# Side-chain swaps in a nanobody against a 4Fe-4S ferredoxin-type protein

A proline on a helix, with glutamates nearby, was the most distinctive residue of this site. The target was a 4Fe-4S ferredoxin-type domain-containing protein from a Deltaproteobacteria bacterium, possibly a single domain of it, and the binder was a nanobody (VHH).

Target sequence: MAESQKCLDLRHGNTHFKDEVTQAAGGETLTRCFACGICTGCCPVSEIDNRFRPSSIIQMILLGQKEDLLKSDIIWYCWQCFSCSFHCPQGVKFASIIRVLRYMAVDEGIVSPELMEKVSEIDMSIRHARRKILDFFFDEYRRKGKVPDNIEGLCKKSFGDK

Starting nanobody: QVQLQESGGGLVQAGGSLRLSCAASGSISNFNVMGWYRQAPGKQRELVAHSYRRGVINYADSVKGRFTISRDNAKNTVYLQMNSLKPEDTAVYYCNAFLAINPDTWVYYWGQGTQVTVSS

The predicted pose of the binder on its target:
Amino acid sequence: MAESQKCLDLRHGNTHFKDEVTQAAGGETLTRCFACGICTGCCPVSEIDNRFRPSSIIQMILLGQKEDLLKSDIIWYCWQCFSCSFHCPQGVKFASIIRVLRYMAVDEGIVSPELMEKVSEIDMSIRHARRKILDFFFDEYRRKGKVPDNIEGLCKKSFGDK
Amino acid sequence: QVQLQESGGGLVQAGGSLRLSCAASGSISNFNVMGWYRQAPGKQRELVAHSYRRGVINYADSVKGRFTISRDNAKNTVYLQMNSLKPEDTAVYYCNAFLAINPDTWVYYWGQGTQVTVSS
């Protein structure tokens, strides 16, 4: 009884959310997706945490799971590296679709603009940290004439000062 | 070029009321978020209220039930009605606005601030 009533209502919810995404700048390629999973397979975030799956996020949009997705932290874990967009055989621009989801979450008042600003500060801090680690790495490489072996030690040295 | 101008600040006795206004000048309208922050001497700036263009309103816990934010999109203006004022509400009140040019580009605007002083 409740399942058949939910099925009748899902058409409205599914159509609305999908259309909102495809009509926003950067969301236009959403419906090209074949659900092949290549985007998840090449994602560096998925490599670290297999709960982050670009293909699953696309399916949540297509299935109209707007509230669950926009309230979720997962839309903020994407590195914006565009590896998924480069490898997609259908040209789905997942990294751009994530930007649309983040925009909607802020515009609809689900998260504050301050959260978005702090995530951007985290991203910039990571870029600086990576450069500092590489500077130590190449300083050691130049001094010793061989490839440094202890990457964990270089990371600790780089972060231990700050 | 957008400028935010606050008005309505001043001195008021505890238990009194004030209404702050913030008008945005220039050609830009339909800000995604408009709101109010405040900063008391020696403290960090804190959120008072946000009004989202889609109708969501958020208040700081310290002002819920006493302050009401409202928005007139036609005039590009946000208001803060402050009732039952307490000495701890004494601060400079700043208007701000957030505009998304596109999904990954947000622009922030801040007013110059208006002093609110609540005497006991």

All structures and effects on binding described here came from a structure prediction model, and none was measured. Numbering runs sequentially along each chain and follows no antibody scheme. Every swap was made in the nanobody, and each mutant was built on the best design so far and compared with it.

## Y52R and R53E

In CDR2, Y52 lay against target G109 and P113, while R53 formed a hydrogen bond to target Y103 and a salt bridge to target D107. The double mutant ranked far worse, and the model could not place it with confidence. A glutamate facing target D107 would probably be repelled, but the lost aromatic ring may also have mattered.

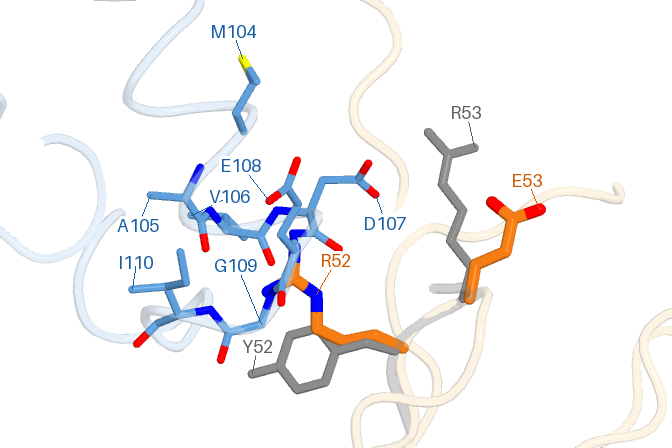
Y52R and R53E laid onto the earlier design's pose near target D107, E108 and G109, with old side chains gray, new ones orange and target residues blue. Only one of the repeated predictions is pictured each time, with dashes for its possible hydrogen bonds; the description keeps to bonds found in a majority of the models.

## H50W

H50, also in CDR2, rested on target P113. Tryptophan in its place was expected to reduce affinity. The larger ring touched target S112, P113 and E114, and the binder's Y108 gained contact with that proline too. The extra contact brought no benefit, perhaps because the indole crowded a spot that suited a smaller ring.

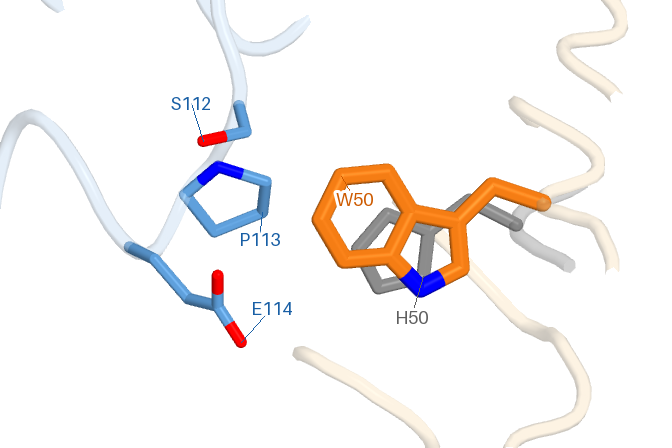
H50W beside target S112, P113 and E114.

## V56F and P103R

V56 in CDR2 touched target G109, and P103 in CDR3 sat against target A25, V100 and Y103. Together these swaps made the nanobody much less likely to bind, by the model, and no reliable pose emerged. The arginine may have been repelled by target R99, or the phenylalanine may have been too bulky.

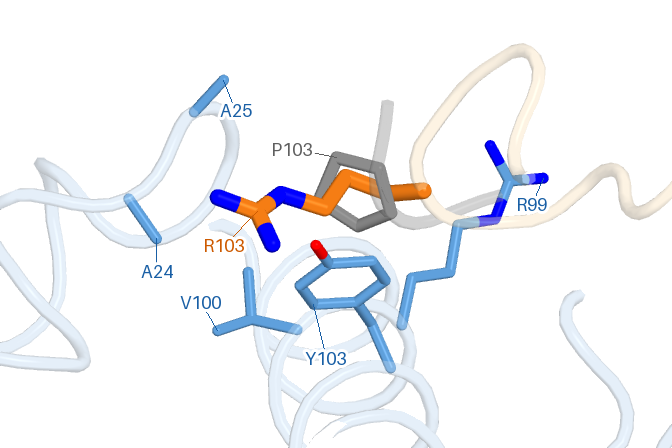
P103R near target A25, R99, V100 and Y103.

## R54P and D104Q

R54 in CDR2 lay along target D107 and E108 and formed a salt bridge with the aspartate. D104 in CDR3 paired with target R99. Replacing both was computed to be highly unfavorable and left the binding mode uncertain. Each swap removed a charged partner, and proline may also have strained CDR2, so neither could be blamed alone.

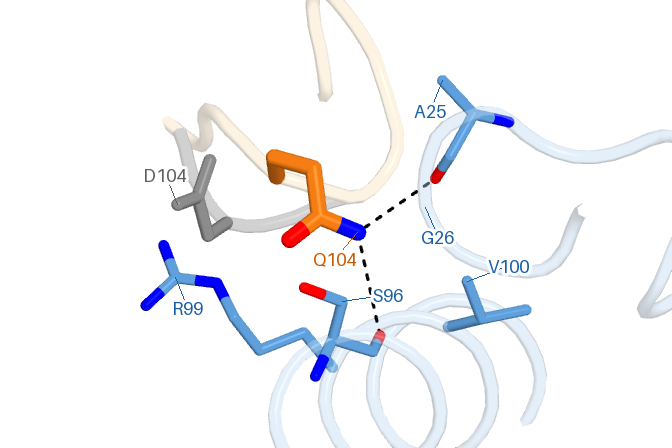
D104Q near target S96, R99 and V100.

## Y108R

Y108 in CDR3 leaned on target E117. An arginine there was expected to enhance affinity, and this mutant became the best design so far. R108 formed a salt bridge with target E117, while the binder's F98 gained contact with target M116. A long, positive side chain probably complemented this acidic stretch of helix better than a neutral ring.

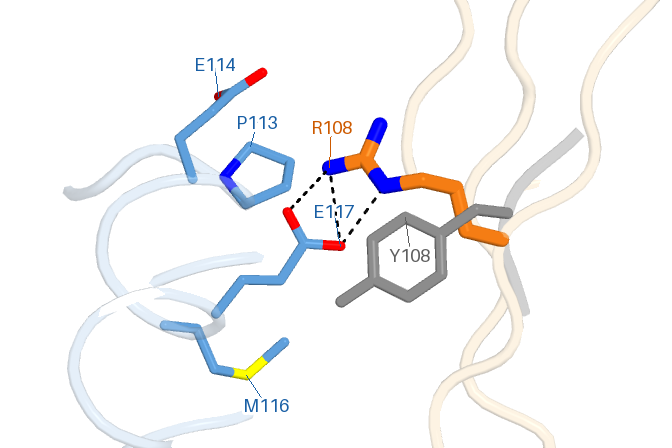
Y108R beside target E114, M116 and E117.

## P103W

The binder's P103, which touched target A25, V100 and Y103, was next swapped alone. The mutant ranked about the same, and proline was kept. The tryptophan retained target A25 and reached G26, F82, S96 and R99. In CDR2, R54 traded its salt bridge with target D107 for one with E108 and added a backbone hydrogen bond to D107. R53 lost its hydrogen bond to target Y103, and Y52 lost target P113. The gains and losses may have cancelled.

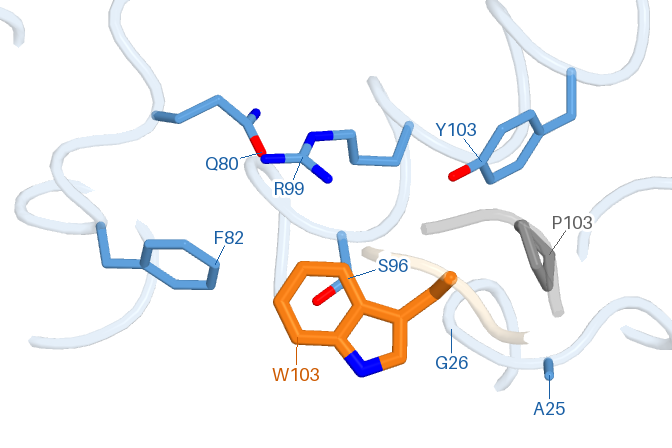
P103W among target A25, G26, F82, S96 and R99.

## Y52R and D104S

These swaps replaced the binder's ring on target G109 and P113 and its aspartate paired with target R99. The pair was predicted to destabilize the complex severely, with no trustworthy pose. Serine could not supply the lost charge, and arginine was probably a poor substitute for the ring, although their effects could not be separated.

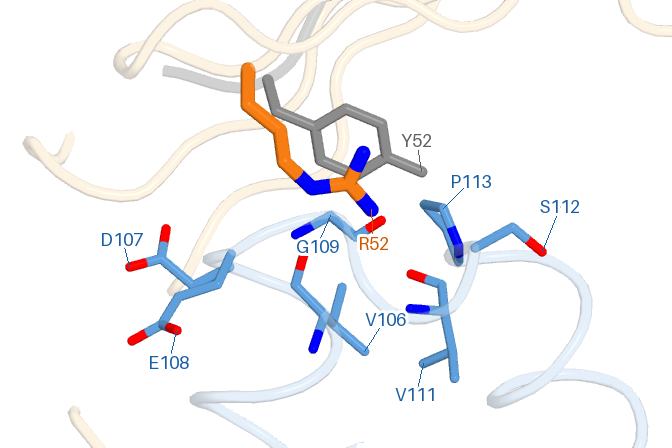
Y52R laid onto the earlier design's pose near target G109, S112 and P113.

## W106Y

W106 in CDR3 spanned target Y103, V106 and M116. The tyrosine mutant ranked worse. Of those residues, it reached only target M116, while the binder's P103 picked up target R99. The smaller ring apparently left too much of this hydrophobic patch uncovered.

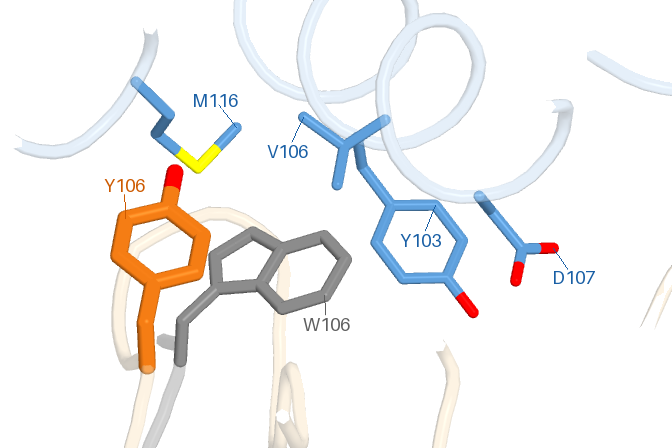
W106Y near target Y103, V106 and M116.

## R53V and F98E

R53 engaged target Y103 and D107, and F98 in CDR3 covered target P113 and M116. The double swap was expected to reduce affinity sharply, and the model found no dependable arrangement. Valine could form neither polar interaction, while glutamate would put a charge on a nonpolar surface close to target E117. Either change might have been enough.

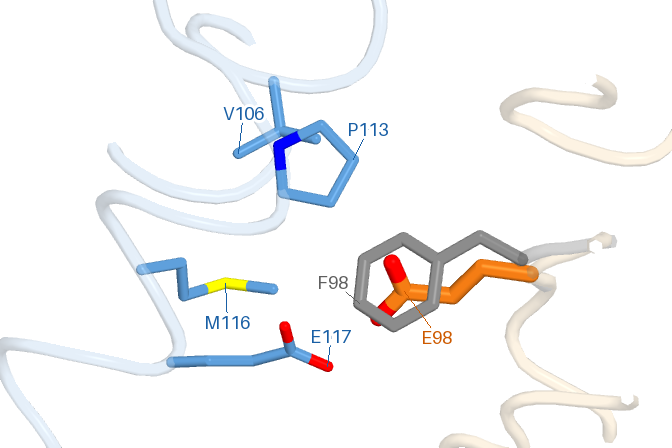
F98E laid onto the earlier design's pose near target P113, M116 and E117.

## V33G

V33 in CDR1 nestled against target P113. Removing its side chain was computed to be strongly unfavorable. Glycine made no lasting contact with the target, and despite small gains elsewhere, the binder's F98 lost target M116 and its P103 lost target V100. The valine likely filled a space beside the proline and helped to hold the loops in position.

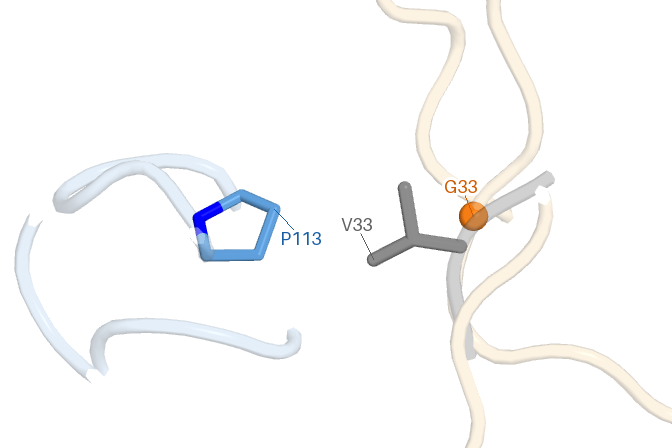
V33G beside target P113.

## Y52Q

Here Y52, the binder's ring over target G109 and P113, was changed alone. With glutamine, the nanobody was far less likely to bind, by the model, and its pose was unresolved. This isolated the tyrosine's importance and agreed with both mutants containing Y52R. Glycine and proline offer a compact surface that a flat ring probably covers better than a flexible polar chain.

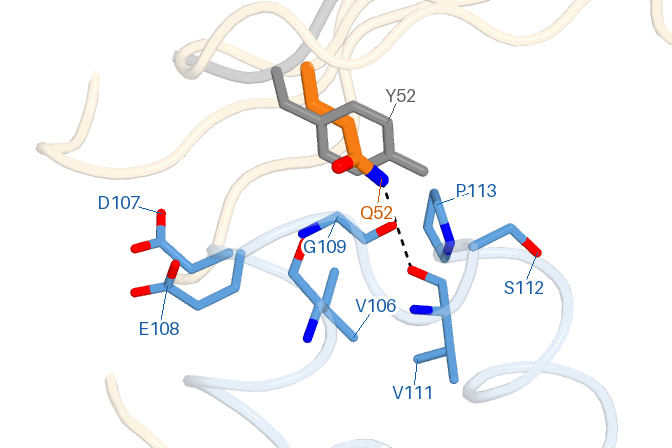
Y52Q near target G109, S112 and P113.

## H50W with R108 present

H50 still rested on target P113 when tryptophan was tried again, now in the design carrying Y108R. This mutant ranked far worse. W50 touched only target P113, without the contacts to S112 and E114 seen earlier. Crowding remained a plausible cause, though the contacts did not explain the size of the drop.

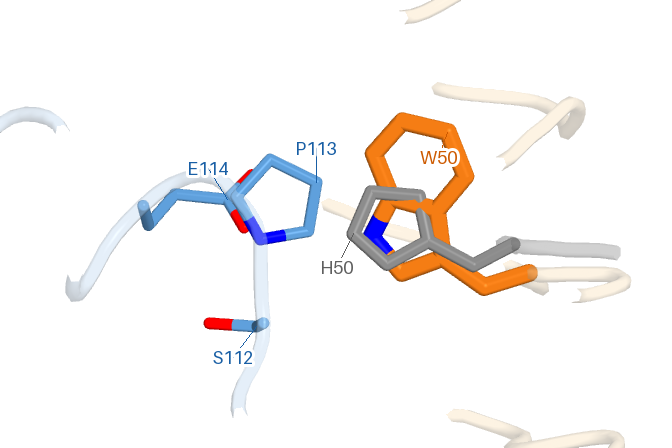
H50W near target S112, P113 and E114.

## F98L

The binder's F98 lay across target P113 and M116. Leucine left the predicted affinity essentially unchanged, and phenylalanine stayed. L98 held target P113 but lost M116. The binder's H50 gained a hydrogen bond to target E114 and its P103 touched target R99, while framework Y37 stopped packing against target E114. A smaller hydrophobic side chain seemed sufficient here.

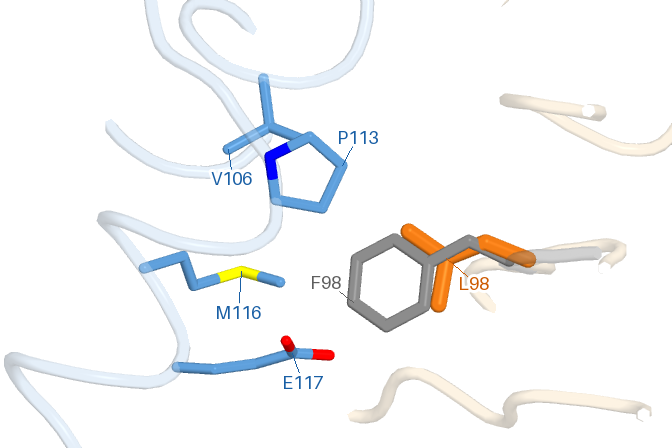
F98L near target P113 and M116.

## N32H

N32 in CDR1 formed a hydrogen bond with target D107. Histidine was predicted to destabilize the complex greatly. It kept that bond and added contact with target Y103, but CDR2 rearranged its contacts. R53 lost its hydrogen bond to target Y103, R54 exchanged its salt bridge with target D107 for a backbone hydrogen bond, and V56 moved from target G109 to E108. The ring may have crowded this polar network, although similar arginine changes accompanied P103W at no net cost, so the explanation was incomplete.

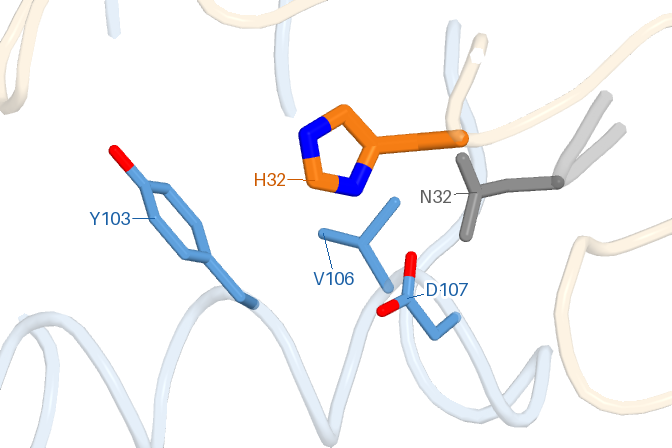
N32H beside target Y103, V106 and D107.

## N32Y and R54Y

Both binder residues engaged target D107, N32 through a hydrogen bond and R54 through a salt bridge, and R54 also touched target E108. The double tyrosine mutant was computed to be very unfavorable and could not be positioned reliably. A ring at position 32 may again have been too large, and the loss of positive charge at 54 could have added to the damage.

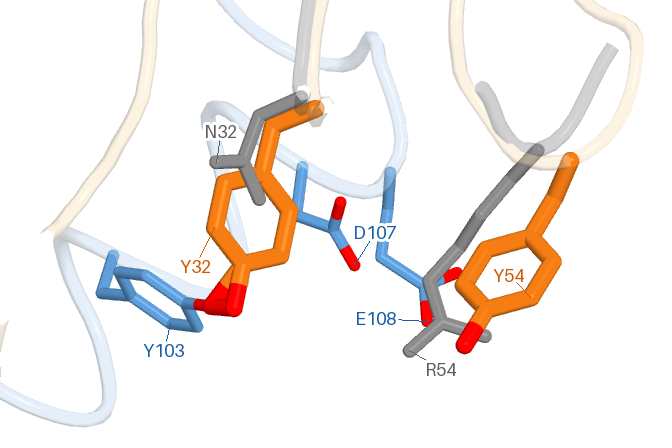
R54Y and N32Y near target Y103, D107 and E108.

## I57T and A100F

I57 in CDR2 had no persistent contact with the target, and A100 in CDR3 touched target Y103. The double mutant ranked better and became the best design so far. T57 likewise made no steady contact, whereas F100 covered target Y103, V106 and M116. The binder's W106 gave up target Y103 and V106 and gained E117, while H50 left target P113 and formed a hydrogen bond with E114. Fuller coverage of the hydrophobic patch by F100 was the likelier cause, but neither swap was tested alone.

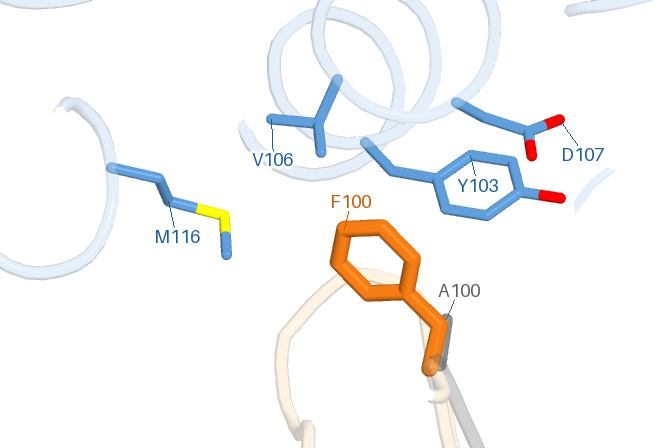
A100F beside target Y103, V106 and M116.

## The resulting design

The best design overall carried I57T, A100F and Y108R. It ranked far better than the starting nanobody and had a confidently predicted interface, in which R108 formed salt bridges with both target E114 and E117.

Final nanobody: QVQLQESGGGLVQAGGSLRLSCAASGSISNFNVMGWYRQAPGKQRELVAHSYRRGVTNYADSVKGRFTISRDNAKNTVYLQMNSLKPEDTAVYYCNAFLFINPDTWVRYWGQGTQVTVSS

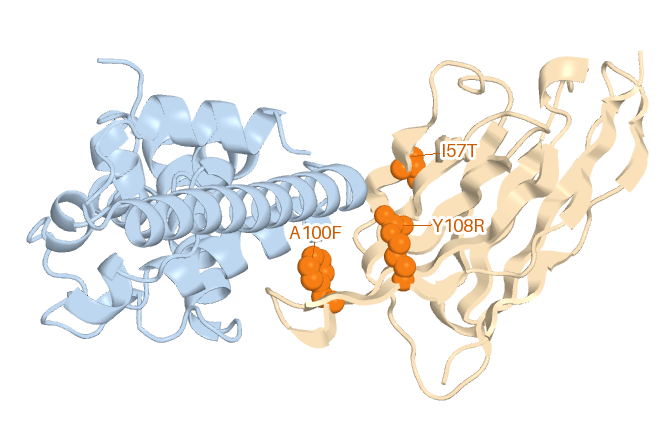
The whole final complex, with the target pale blue, the binder pale orange and the side chains that differ from the start shown as orange spheres.

## What this target wants from a binder

Around target G109 and P113, the predictions favored close nonpolar packing from binder Y52, V33 and a hydrophobic residue at 98, either phenylalanine or leucine. They also favored broad aromatic coverage of target Y103, V106 and M116, supplied in the end by binder F100 with W106 alongside. Binder position 103 accepted either proline or tryptophan.

Around that core, the modelled interface paired complementary charges. The clearest case was binder R108 facing target E114 and E117, with binder Y37 and H50 also hydrogen bonding to E114. Binder N32, R53 and R54 surrounded target D107, and binder D104 met target R99. These three charged residues were changed only in double mutants, so their individual value remained less certain.

The predictions argued against replacing the binder's ring at 52 with a flexible polar chain, removing the side chain at 33, shrinking W106 to tyrosine, or enlarging positions 32 and 50. Added bulk was favored only in the mutant that spread it over the hydrophobic patch, and extra contacts alone were a poor guide to predicted affinity.